# Interface mutations in a nanobody designed against ClpS

The target was the bacterial ATP-dependent Clp protease adapter protein ClpS, which delivers substrates to the protease for degradation. The modelled binding site was a largely helical surface, with a hydrophobic centre bordered by polar and charged side chains.

Target sequence: MSAMNEQDPRHQEGVAVKERPETRKPPMYQVIMHNDDYTPMEFVVGVLQVVFNKSVPVAHEIMLSVHKGGRGMCGVFPHEVAVAKMNKVHKMARANQFPLRCSVEAT

Starting nanobody (VHH) sequence: QVQLVESGGALVQPGGSLRLSCAASGFSVSAFLMRWYRQAPGKEREWVAGMNSFVSKISYEDSVKGRFTISRDDARNTVYLQMNSLKPEDTAVYYCNVLLDDDYWGQGTQVTVSS

Predicted starting complex, target first:
Amino acid sequence: MSAMNEQDPRHQEGVAVKERPETRKPPMYQVIMHNDDYTPMEFVVGVLQVVFNKSVPVAHEIMLSVHKGGRGMCGVFPHEVAVAKMNKVHKMARANQFPLRCSVEAT
Amino acid sequence: QVQLVESGGALVQPGGSLRLSCAASGFSVSAFLMRWYRQAPGKEREWVAGMNSFVSKISYEDSVKGRFTISRDDARNTVYLQMNSLKPEDTAVYYCNVLLDDDYWGQGTQVTVSS
Repeated sequence: MSAMNEQDPRHQEGVAVKERPETRKPPMYQVIMHNDDYTPMEFVVGVLQVVFNKSVPVAHEIMLSVHKGGRGMCGVFPHEVAVAKMNKVHKMARANQFPLRCSVEAT
Repeated sequence: QVQLVESGGALVQPGGSLRLSCAASGFSVSAFLMRWYRQAPGKEREWVAGMNSFVSKISYEDSVKGRFTISRDDARNTVYLQMNSLKPEDTAVYYCNVLLDDDYWGQGTQVTVSS
């Protein structure tokens, strides 16, 4: 059996380069917070308030979703904003020596 | 927006007492490391006390141990510094601090201990 299976090149033909790209609404991304065994629940609520402007009750609901369901949706934003908010969460967590993580996912 | 507002600084005689307040907005004082610093004229800002709620750890700079007490009121979102047995060397501007993604500071409150 030859090794033909994995070296077939991806062939991209017929794709036209548009001189004037269409204007569109920016695609939106959700920021997802992930559970871990070390980050305190109160810190998670605090981060949701500071980074995502959640009220205490809403932040608590999201925190419970993270704790019980493994993940929680923090908000929906254009890509650059979503990445900036994710990076701020990580910076806050690491400054306080917690492993808390978020990801940015297409909606 | 994150904001810290200190109050309670005053002129007081040696041996006197003061209670400083730090009213916080934009974050919960129970969720982050809260600290007091002070800066005497011509000197660098120095750490005085810290409160880490996650491990129930309170710590003090050696020269204030036994005289100063840090505390908080979560309902008022306020941190306090009770200062007893004040000495002239406690004269400084006192600053409240929170560690979020970086350090955030209040504008400070002046404490003067003088006869």

All structures and mutational effects were inferred from computational predictions rather than measured. Residues were numbered sequentially along each chain, not by an antibody scheme.

In the starting model, Phe32 of the binder's CDR1 loop lay against target Phe43, Gly46, Val50 and Met92, while binder Ser28 hydrogen-bonded to target Gln49. In CDR2, Phe54 met target Pro40, Glu42, Phe43 and Phe98. In CDR3, Leu99, Leu100 and Asp101 together contacted target Lys91, Met92, Ala95 and Asn96. All mutations were made in the binder, each mutant deriving from the best design so far.

## The hydrophobic centre and CDR3

The combination of F32P and L100G was predicted to strongly disfavor complex formation and was not kept. Phe32 had covered the hydrophobic centre, and Leu100 had rested on target Met92 with a backbone hydrogen bond to target Asn96. The mutant could not be placed reliably on ClpS. Lost nonpolar surface or altered loop geometry could have been responsible, at either position.

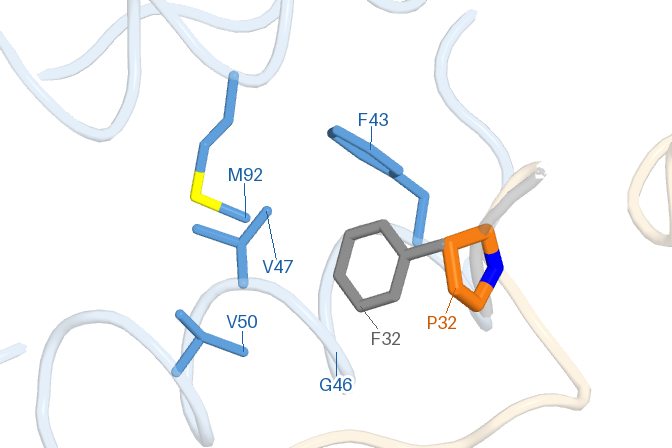
F32P is overlaid on the earlier design's pose beside target Phe43, Gly46, Val47, Val50 and Met92, with the old side chain gray, the new one orange and target residues blue. Dashes in these pictures mark polar contacts in a single prediction; a bond that most other predictions lack is treated as absent in the text.

With D101S and Y104K, engagement with the target was expected to be impaired, and the starting design was retained. Ser101 still touched target Lys91 and Met92, as aspartate had, but Lys104 lost the tyrosine's marginal contact with target Lys88. Both mutations made CDR3 more positive, which may have suited these target lysines poorly.

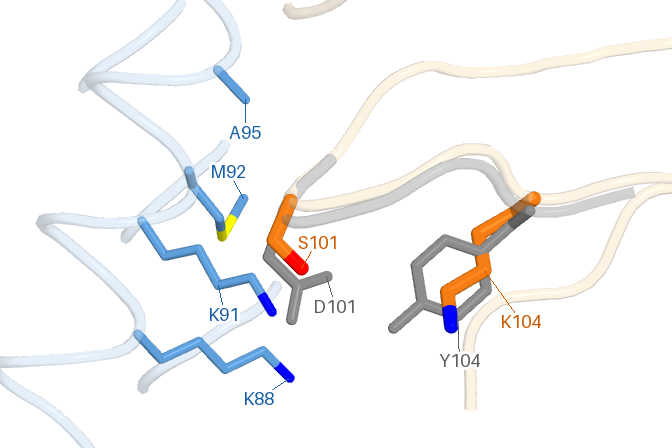
D101S and Y104K are shown with target Lys88, Lys91, Met92 and Ala95.

V55G with L99V strengthened predicted binding, and this mutant became the best design so far. Binder position 55 made no persistent contact before or after. Val99 kept the leucine's contact with target Ala95 and formed a backbone hydrogen bond to target Asn96, replacing that of binder Leu100. Binder Phe32 gained target Val47, while binder Phe54 lost target Phe43 and Phe98. The smaller side chains may have let the loops settle differently, although neither mutation was tested alone.

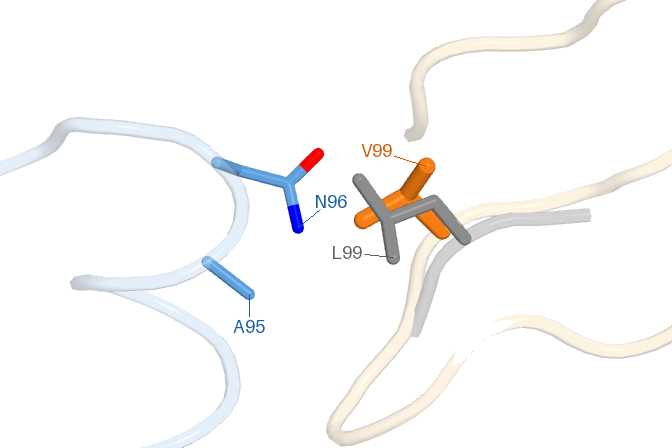
L99V is shown with target Ala95 and Asn96.

## The aromatic residues of CDR1 and CDR2 and their neighbours

In the new background, F32I with S53R was predicted to disfavor complex formation severely and was discarded. Binder Phe32 had spanned the hydrophobic centre and Ser53 had grazed target Pro40, but the mutant had no dependable bound arrangement. Branched isoleucine may have substituted poorly for a flat ring, or arginine may have been too large for the rim.

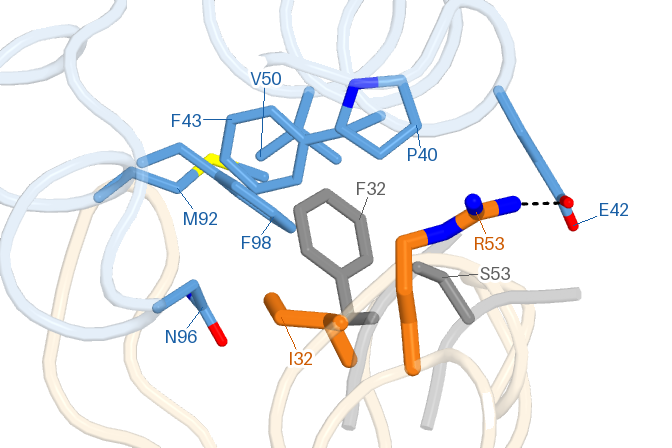
F32I and S53R are shown with target Pro40, Glu42, Phe43, Val50, Met92 and Phe98.

When the binder took on F54W, its modelled engagement was roughly preserved, and the mutation was not adopted. Phenylalanine had contacted target Pro40 and Glu42, whereas tryptophan retained only Pro40. A larger ring apparently offered no advantage at this edge of the site.

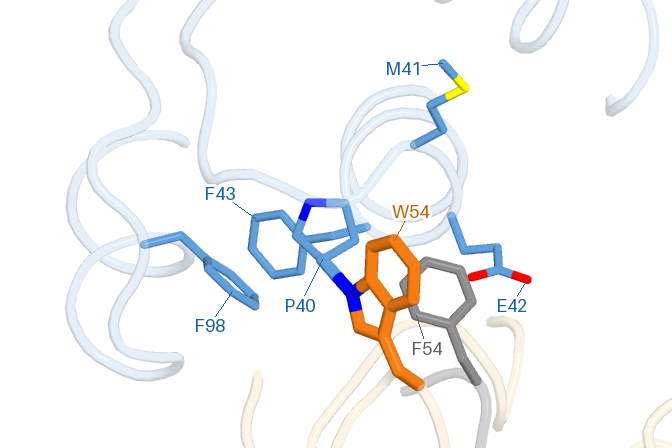
F54W is shown with target Pro40, Met41, Glu42, Phe43 and Phe98.

L33Y together with D102Y greatly weakened predicted binding, and neither was kept. Binder Leu33 had lightly touched target Asn96, and binder Asp102 had formed a salt bridge with target Lys91. No reliable complex emerged for the mutant. Removal of the charge and added bulk beside binder Phe32 were both plausible causes.

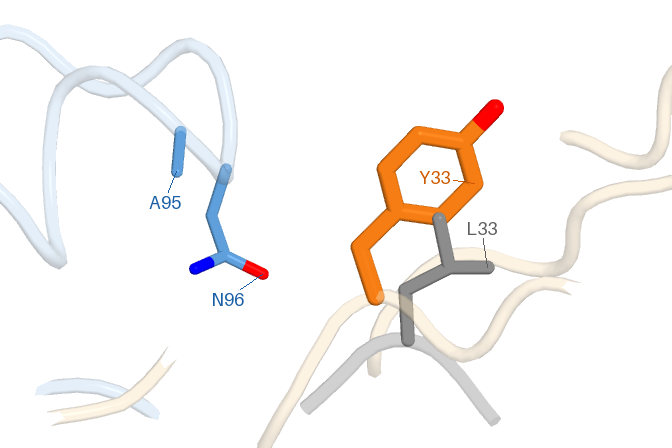
L33Y is shown with target Ala95 and Asn96.

A31L with F54S was computed to strongly disfavor complex formation and was set aside. Binder Ala31 had just reached target Glu42, Phe43 and Gly46, and binder Phe54 had lain against target Pro40 and Glu42. The mutant's placement was uncertain. Leucine may have crowded the target helix, but its effect could not be separated from that of serine.

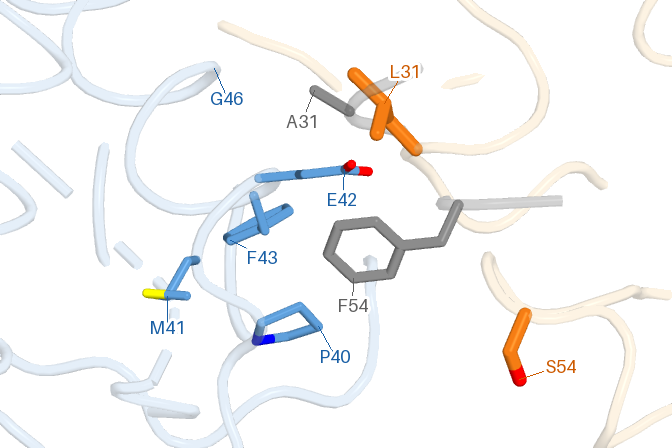
A31L and F54S are shown with target Pro40, Met41, Glu42, Phe43 and Gly46.

With G26S and F32P, engagement was expected to be severely impaired, so the best design so far was unchanged. Binder Gly26 had only brushed target Val50, whereas Phe32 had been at the heart of the interface. This mutant also lacked a credible pose. Loss of the ring was a likely contributor, though proline again came with another mutation.

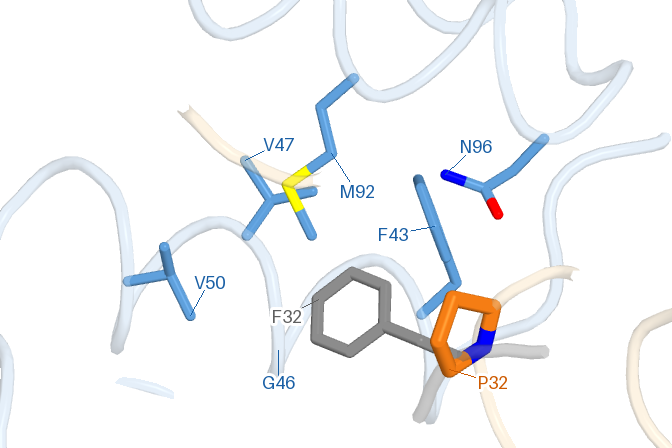
F32P is shown with target Phe43, Gly46, Val47, Val50, Met92 and Asn96.

## CDR1 and the rim around target Pro40 and Glu42

G26Y with S30E weakened predicted binding and was not carried forward. Tyr26 made no more than the glycine's glancing contact with target Val50. Glu30 lost the serine's hydrogen bond to target Glu42, and binder Phe32 lost target Val47. Repulsion between the two glutamates was one possible explanation.

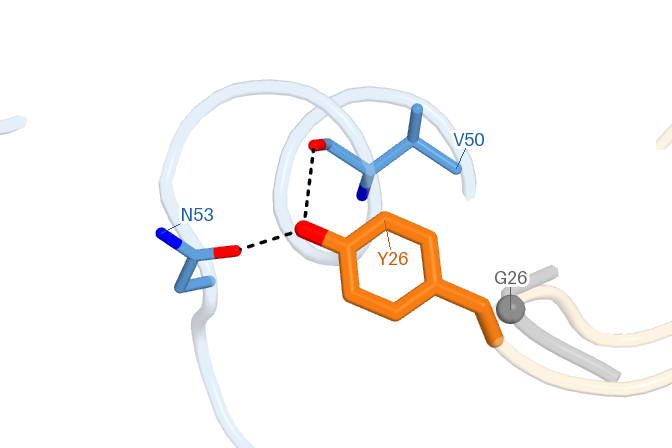
G26Y is shown with target Val50 and Asn53.

A31P was predicted to disfavor complex formation and was rejected. Proline pressed more closely than alanine against target Glu42 and Phe43. Binder Ser53 and Leu100 gained target Phe98 and Val50, respectively, and binder Asp101 formed a salt bridge with target Lys88. However, binder Ser28 lost its hydrogen bond to target Gln49, and Phe32 lost target Val47 and Val50. The gains apparently did not compensate for poorer seating of the central ring.

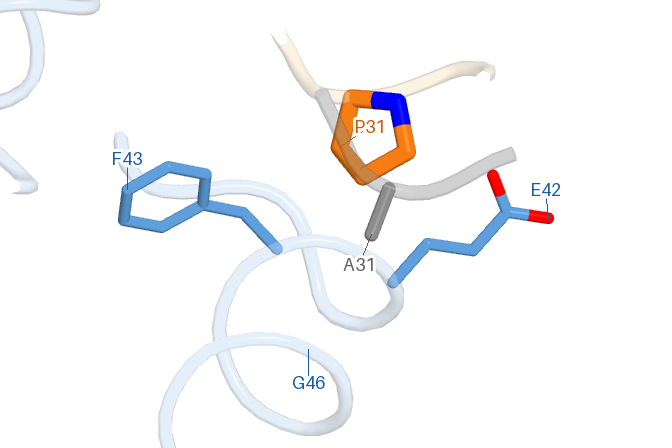
A31P is shown with target Glu42, Phe43 and Gly46.

On introduction of L33A, modelled engagement was impaired, and leucine was retained. Both residues made only faint contact with target Asn96, but the neighbouring binder Phe32 lost target Val47. The leucine side chain may therefore have acted indirectly, by supporting the shape of CDR1.

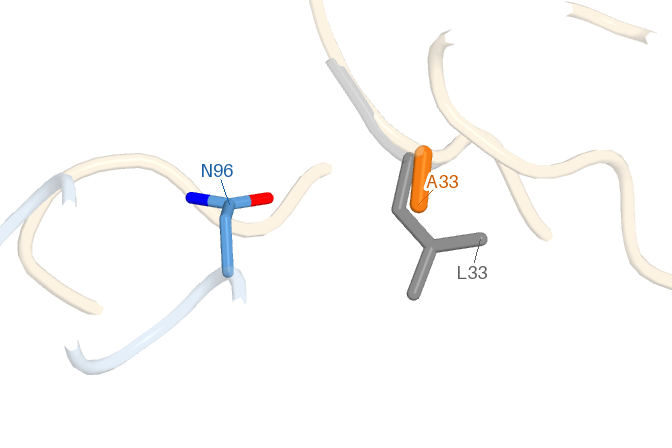
L33A is shown with target Asn96.

F54P strengthened predicted binding and joined V55G and L99V in the best design so far. Proline kept the contact with target Pro40 and gave up that with Glu42. Binder Ser53 came to rest on target Phe98, while binder Ser28 and Ser30 lost their hydrogen bonds to target Gln49 and Glu42. Proline restricts the backbone and may have stabilized a CDR2 turn that fitted the rim well enough to outweigh those losses.

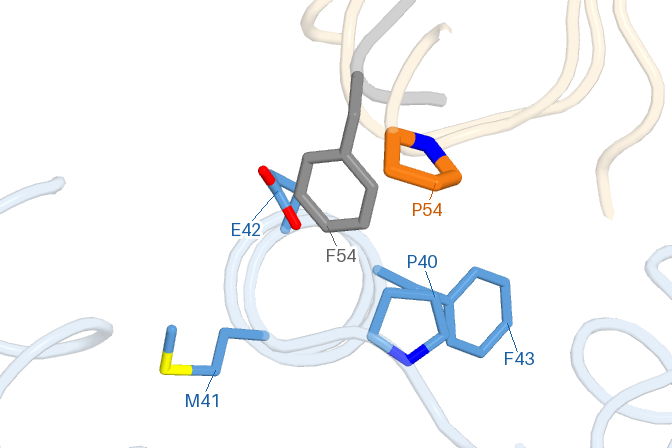
F54P is shown with target Pro40, Met41, Glu42 and Phe43.

## Contacts with target Met92 and Phe98

F32M with L100I was predicted to strongly disfavor complex formation and was discarded. Both original side chains had contacted target Met92, and the mutant could not be positioned with confidence. Because both replacements were hydrophobic, the result suggested that shape mattered at one or both positions.

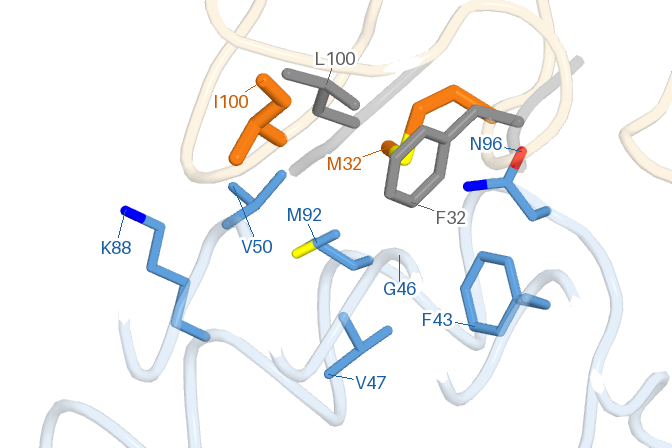
F32M and L100I are shown with target Phe43, Gly46, Val47, Val50, Lys88, Met92 and Asn96.

With L100A, engagement was expected to be greatly impaired, and leucine was kept. Alanine lost target Met92 and only skimmed target Lys91 and Ala95. CDR2 lost target Pro40 and Phe98, and binder Val99 lost its hydrogen bond to target Asn96. New contacts from binder Val2 and Phe27 to target Val50, and a restored bond from binder Ser30 to target Glu42, did not compensate. Leu100 thus appeared to hold the wider interface in register.

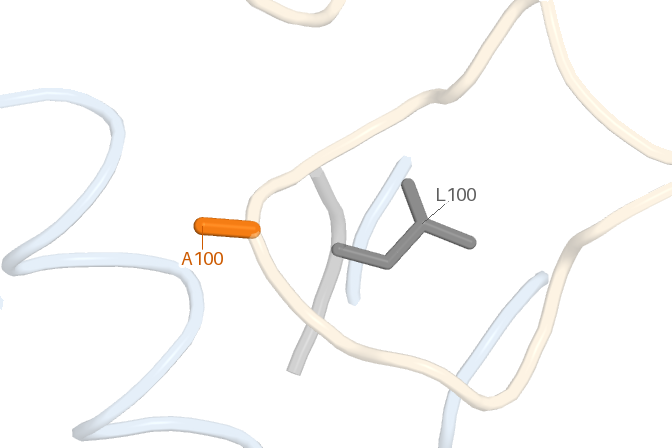
L100A is shown with the old binder overlaid on the new pose and no target residue near enough to be drawn.

S53K sharply weakened predicted binding and was not adopted. Serine had lain against target Phe98, whereas lysine contacted target Glu42 and formed a salt bridge with it. An exposed ion pair often yields little once water is displaced and a flexible side chain is immobilized, so the compact serine may simply have fitted better.

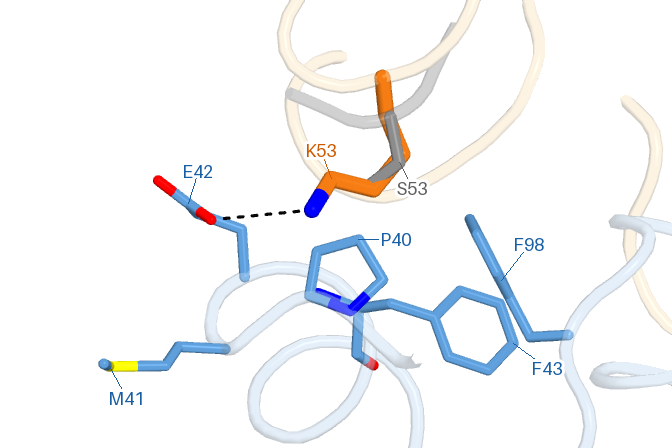
S53K is shown with target Pro40, Met41, Glu42, Phe43 and Phe98.

## The target's lysine edge and the binder's CDR1

D101Y was computed to disfavor complex formation, and aspartate was retained. In the best design so far, binder Asp101 lay against target Lys88 and Lys91. Tyrosine kept both contacts, reached target Met92 and added a backbone hydrogen bond to Lys91. These contacts did not explain the decline, which may have reflected the loss of negative charge beside the lysines.

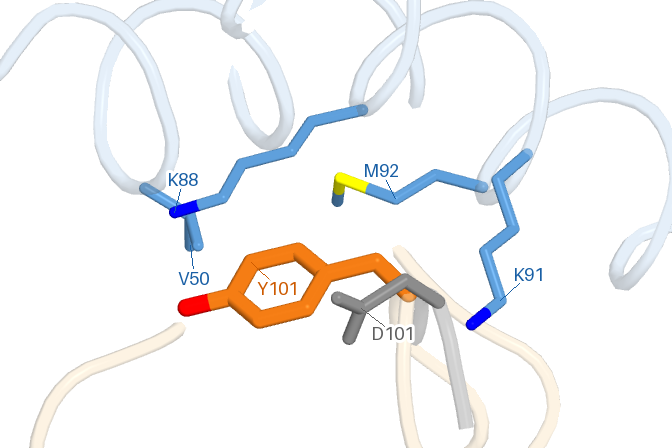
D101Y is shown with target Val50, Lys88, Lys91 and Met92.

When the binder carried F32L and M34P, its predicted engagement was severely impaired, and both were dropped. No trustworthy pose was obtained. Leucine may have covered the hydrophobic centre less fully than phenylalanine. Binder Met34 had made no stable target contact, but proline there could have distorted the backbone at the base of CDR1.

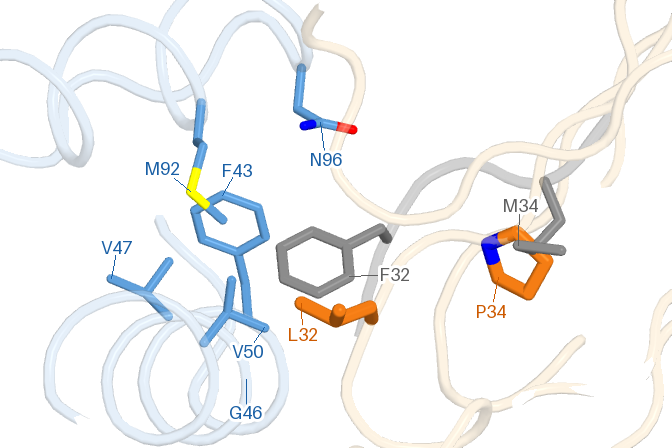
F32L and M34P are shown with target Phe43, Gly46, Val47, Val50, Met92 and Asn96.

L33V with D101L greatly weakened modelled binding and was rejected. Binder Leu33 by then had a backbone hydrogen bond to target Asn96, whereas valine only grazed target Ala95 and Asn96. Binder residue 101 left the lysines for target Val50, and the pose shifted. Binder Val2 and Phe27 also met Val50, and the Gly26 backbone bonded to target Gln49, while packing against target Pro40, Ala95 and Phe98 was lost. The new leucine may have favored a different nonpolar patch, although neither mutation was isolated.

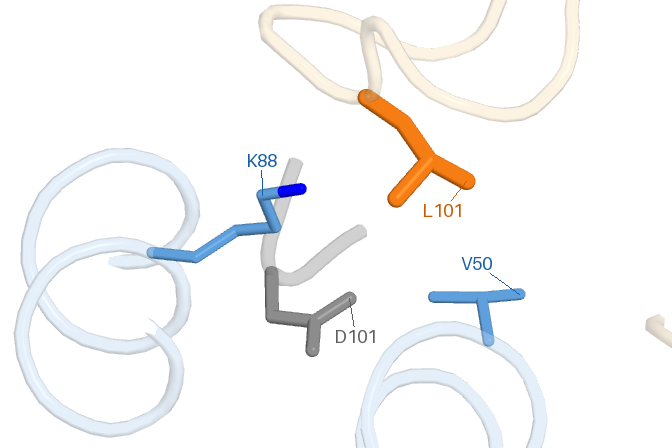
D101L is shown with target Val50 and Lys88, with the old binder overlaid on the new pose.

F27I with D102L was predicted to strongly disfavor complex formation and was not kept. Binder position 27 stayed in marginal contact with target Val50, while Leu102 lost the aspartate's salt bridge to target Lys91 and found no lasting partner. The missing ion pair was the most visible explanation, but a structural role for binder Phe27 could not be excluded.

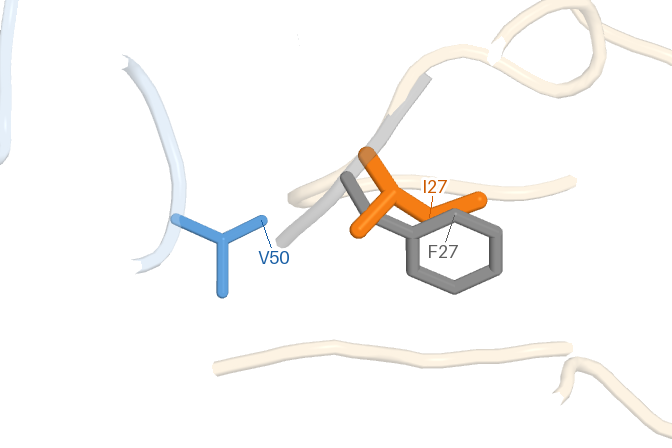
F27I is shown with target Val50.

## The interface as a whole

The best design overall carried F54P, V55G and L99V. Its predicted binding was far better than that of the starting nanobody, and its interface was modelled with confidence.

Final sequence: QVQLVESGGALVQPGGSLRLSCAASGFSVSAFLMRWYRQAPGKEREWVAGMNSPGSKISYEDSVKGRFTISRDDARNTVYLQMNSLKPEDTAVYYCNVVLDDDYWGQGTQVTVSS

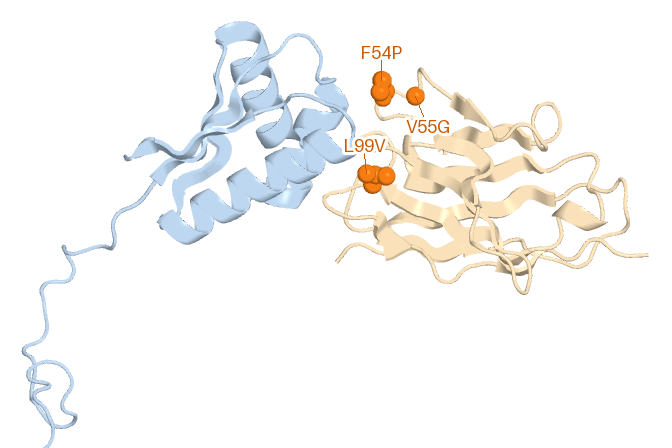
The final complex is shown with the target pale blue, the binder pale orange and the side chains that differ from the start as orange spheres.

The predictions favored a hydrophobic core in which binder Phe32 covered target Phe43, Gly46, Val47, Val50 and Met92, and binder Leu100 also rested on Met92. Every mutant lacking Phe32 fared far worse, although each carried a second mutation, whereas shortening Leu100 was highly damaging by itself. On either side of Phe32, a small Ala31 and a full-length Leu33 were preferred.

Around this core, the predictions favored a compact CDR2, with Ser53 against target Phe98 and Pro54 against target Pro40. Binder Gly55 and Val99 were favored as a pair, with Val99 touching target Ala95 and, like Leu33, making a backbone hydrogen bond to target Asn96. Acidic side chains at binder positions 101 and 102 appeared to suit target Lys88 and Lys91, though only position 101 was tested alone.

The predictions argued against proline at binder position 31, long basic side chains at 53, replacement of Phe32 or Leu100, and removal of either of these CDR3 aspartates. They did not favor extra peripheral contacts gained at the expense of core packing or charge complementarity.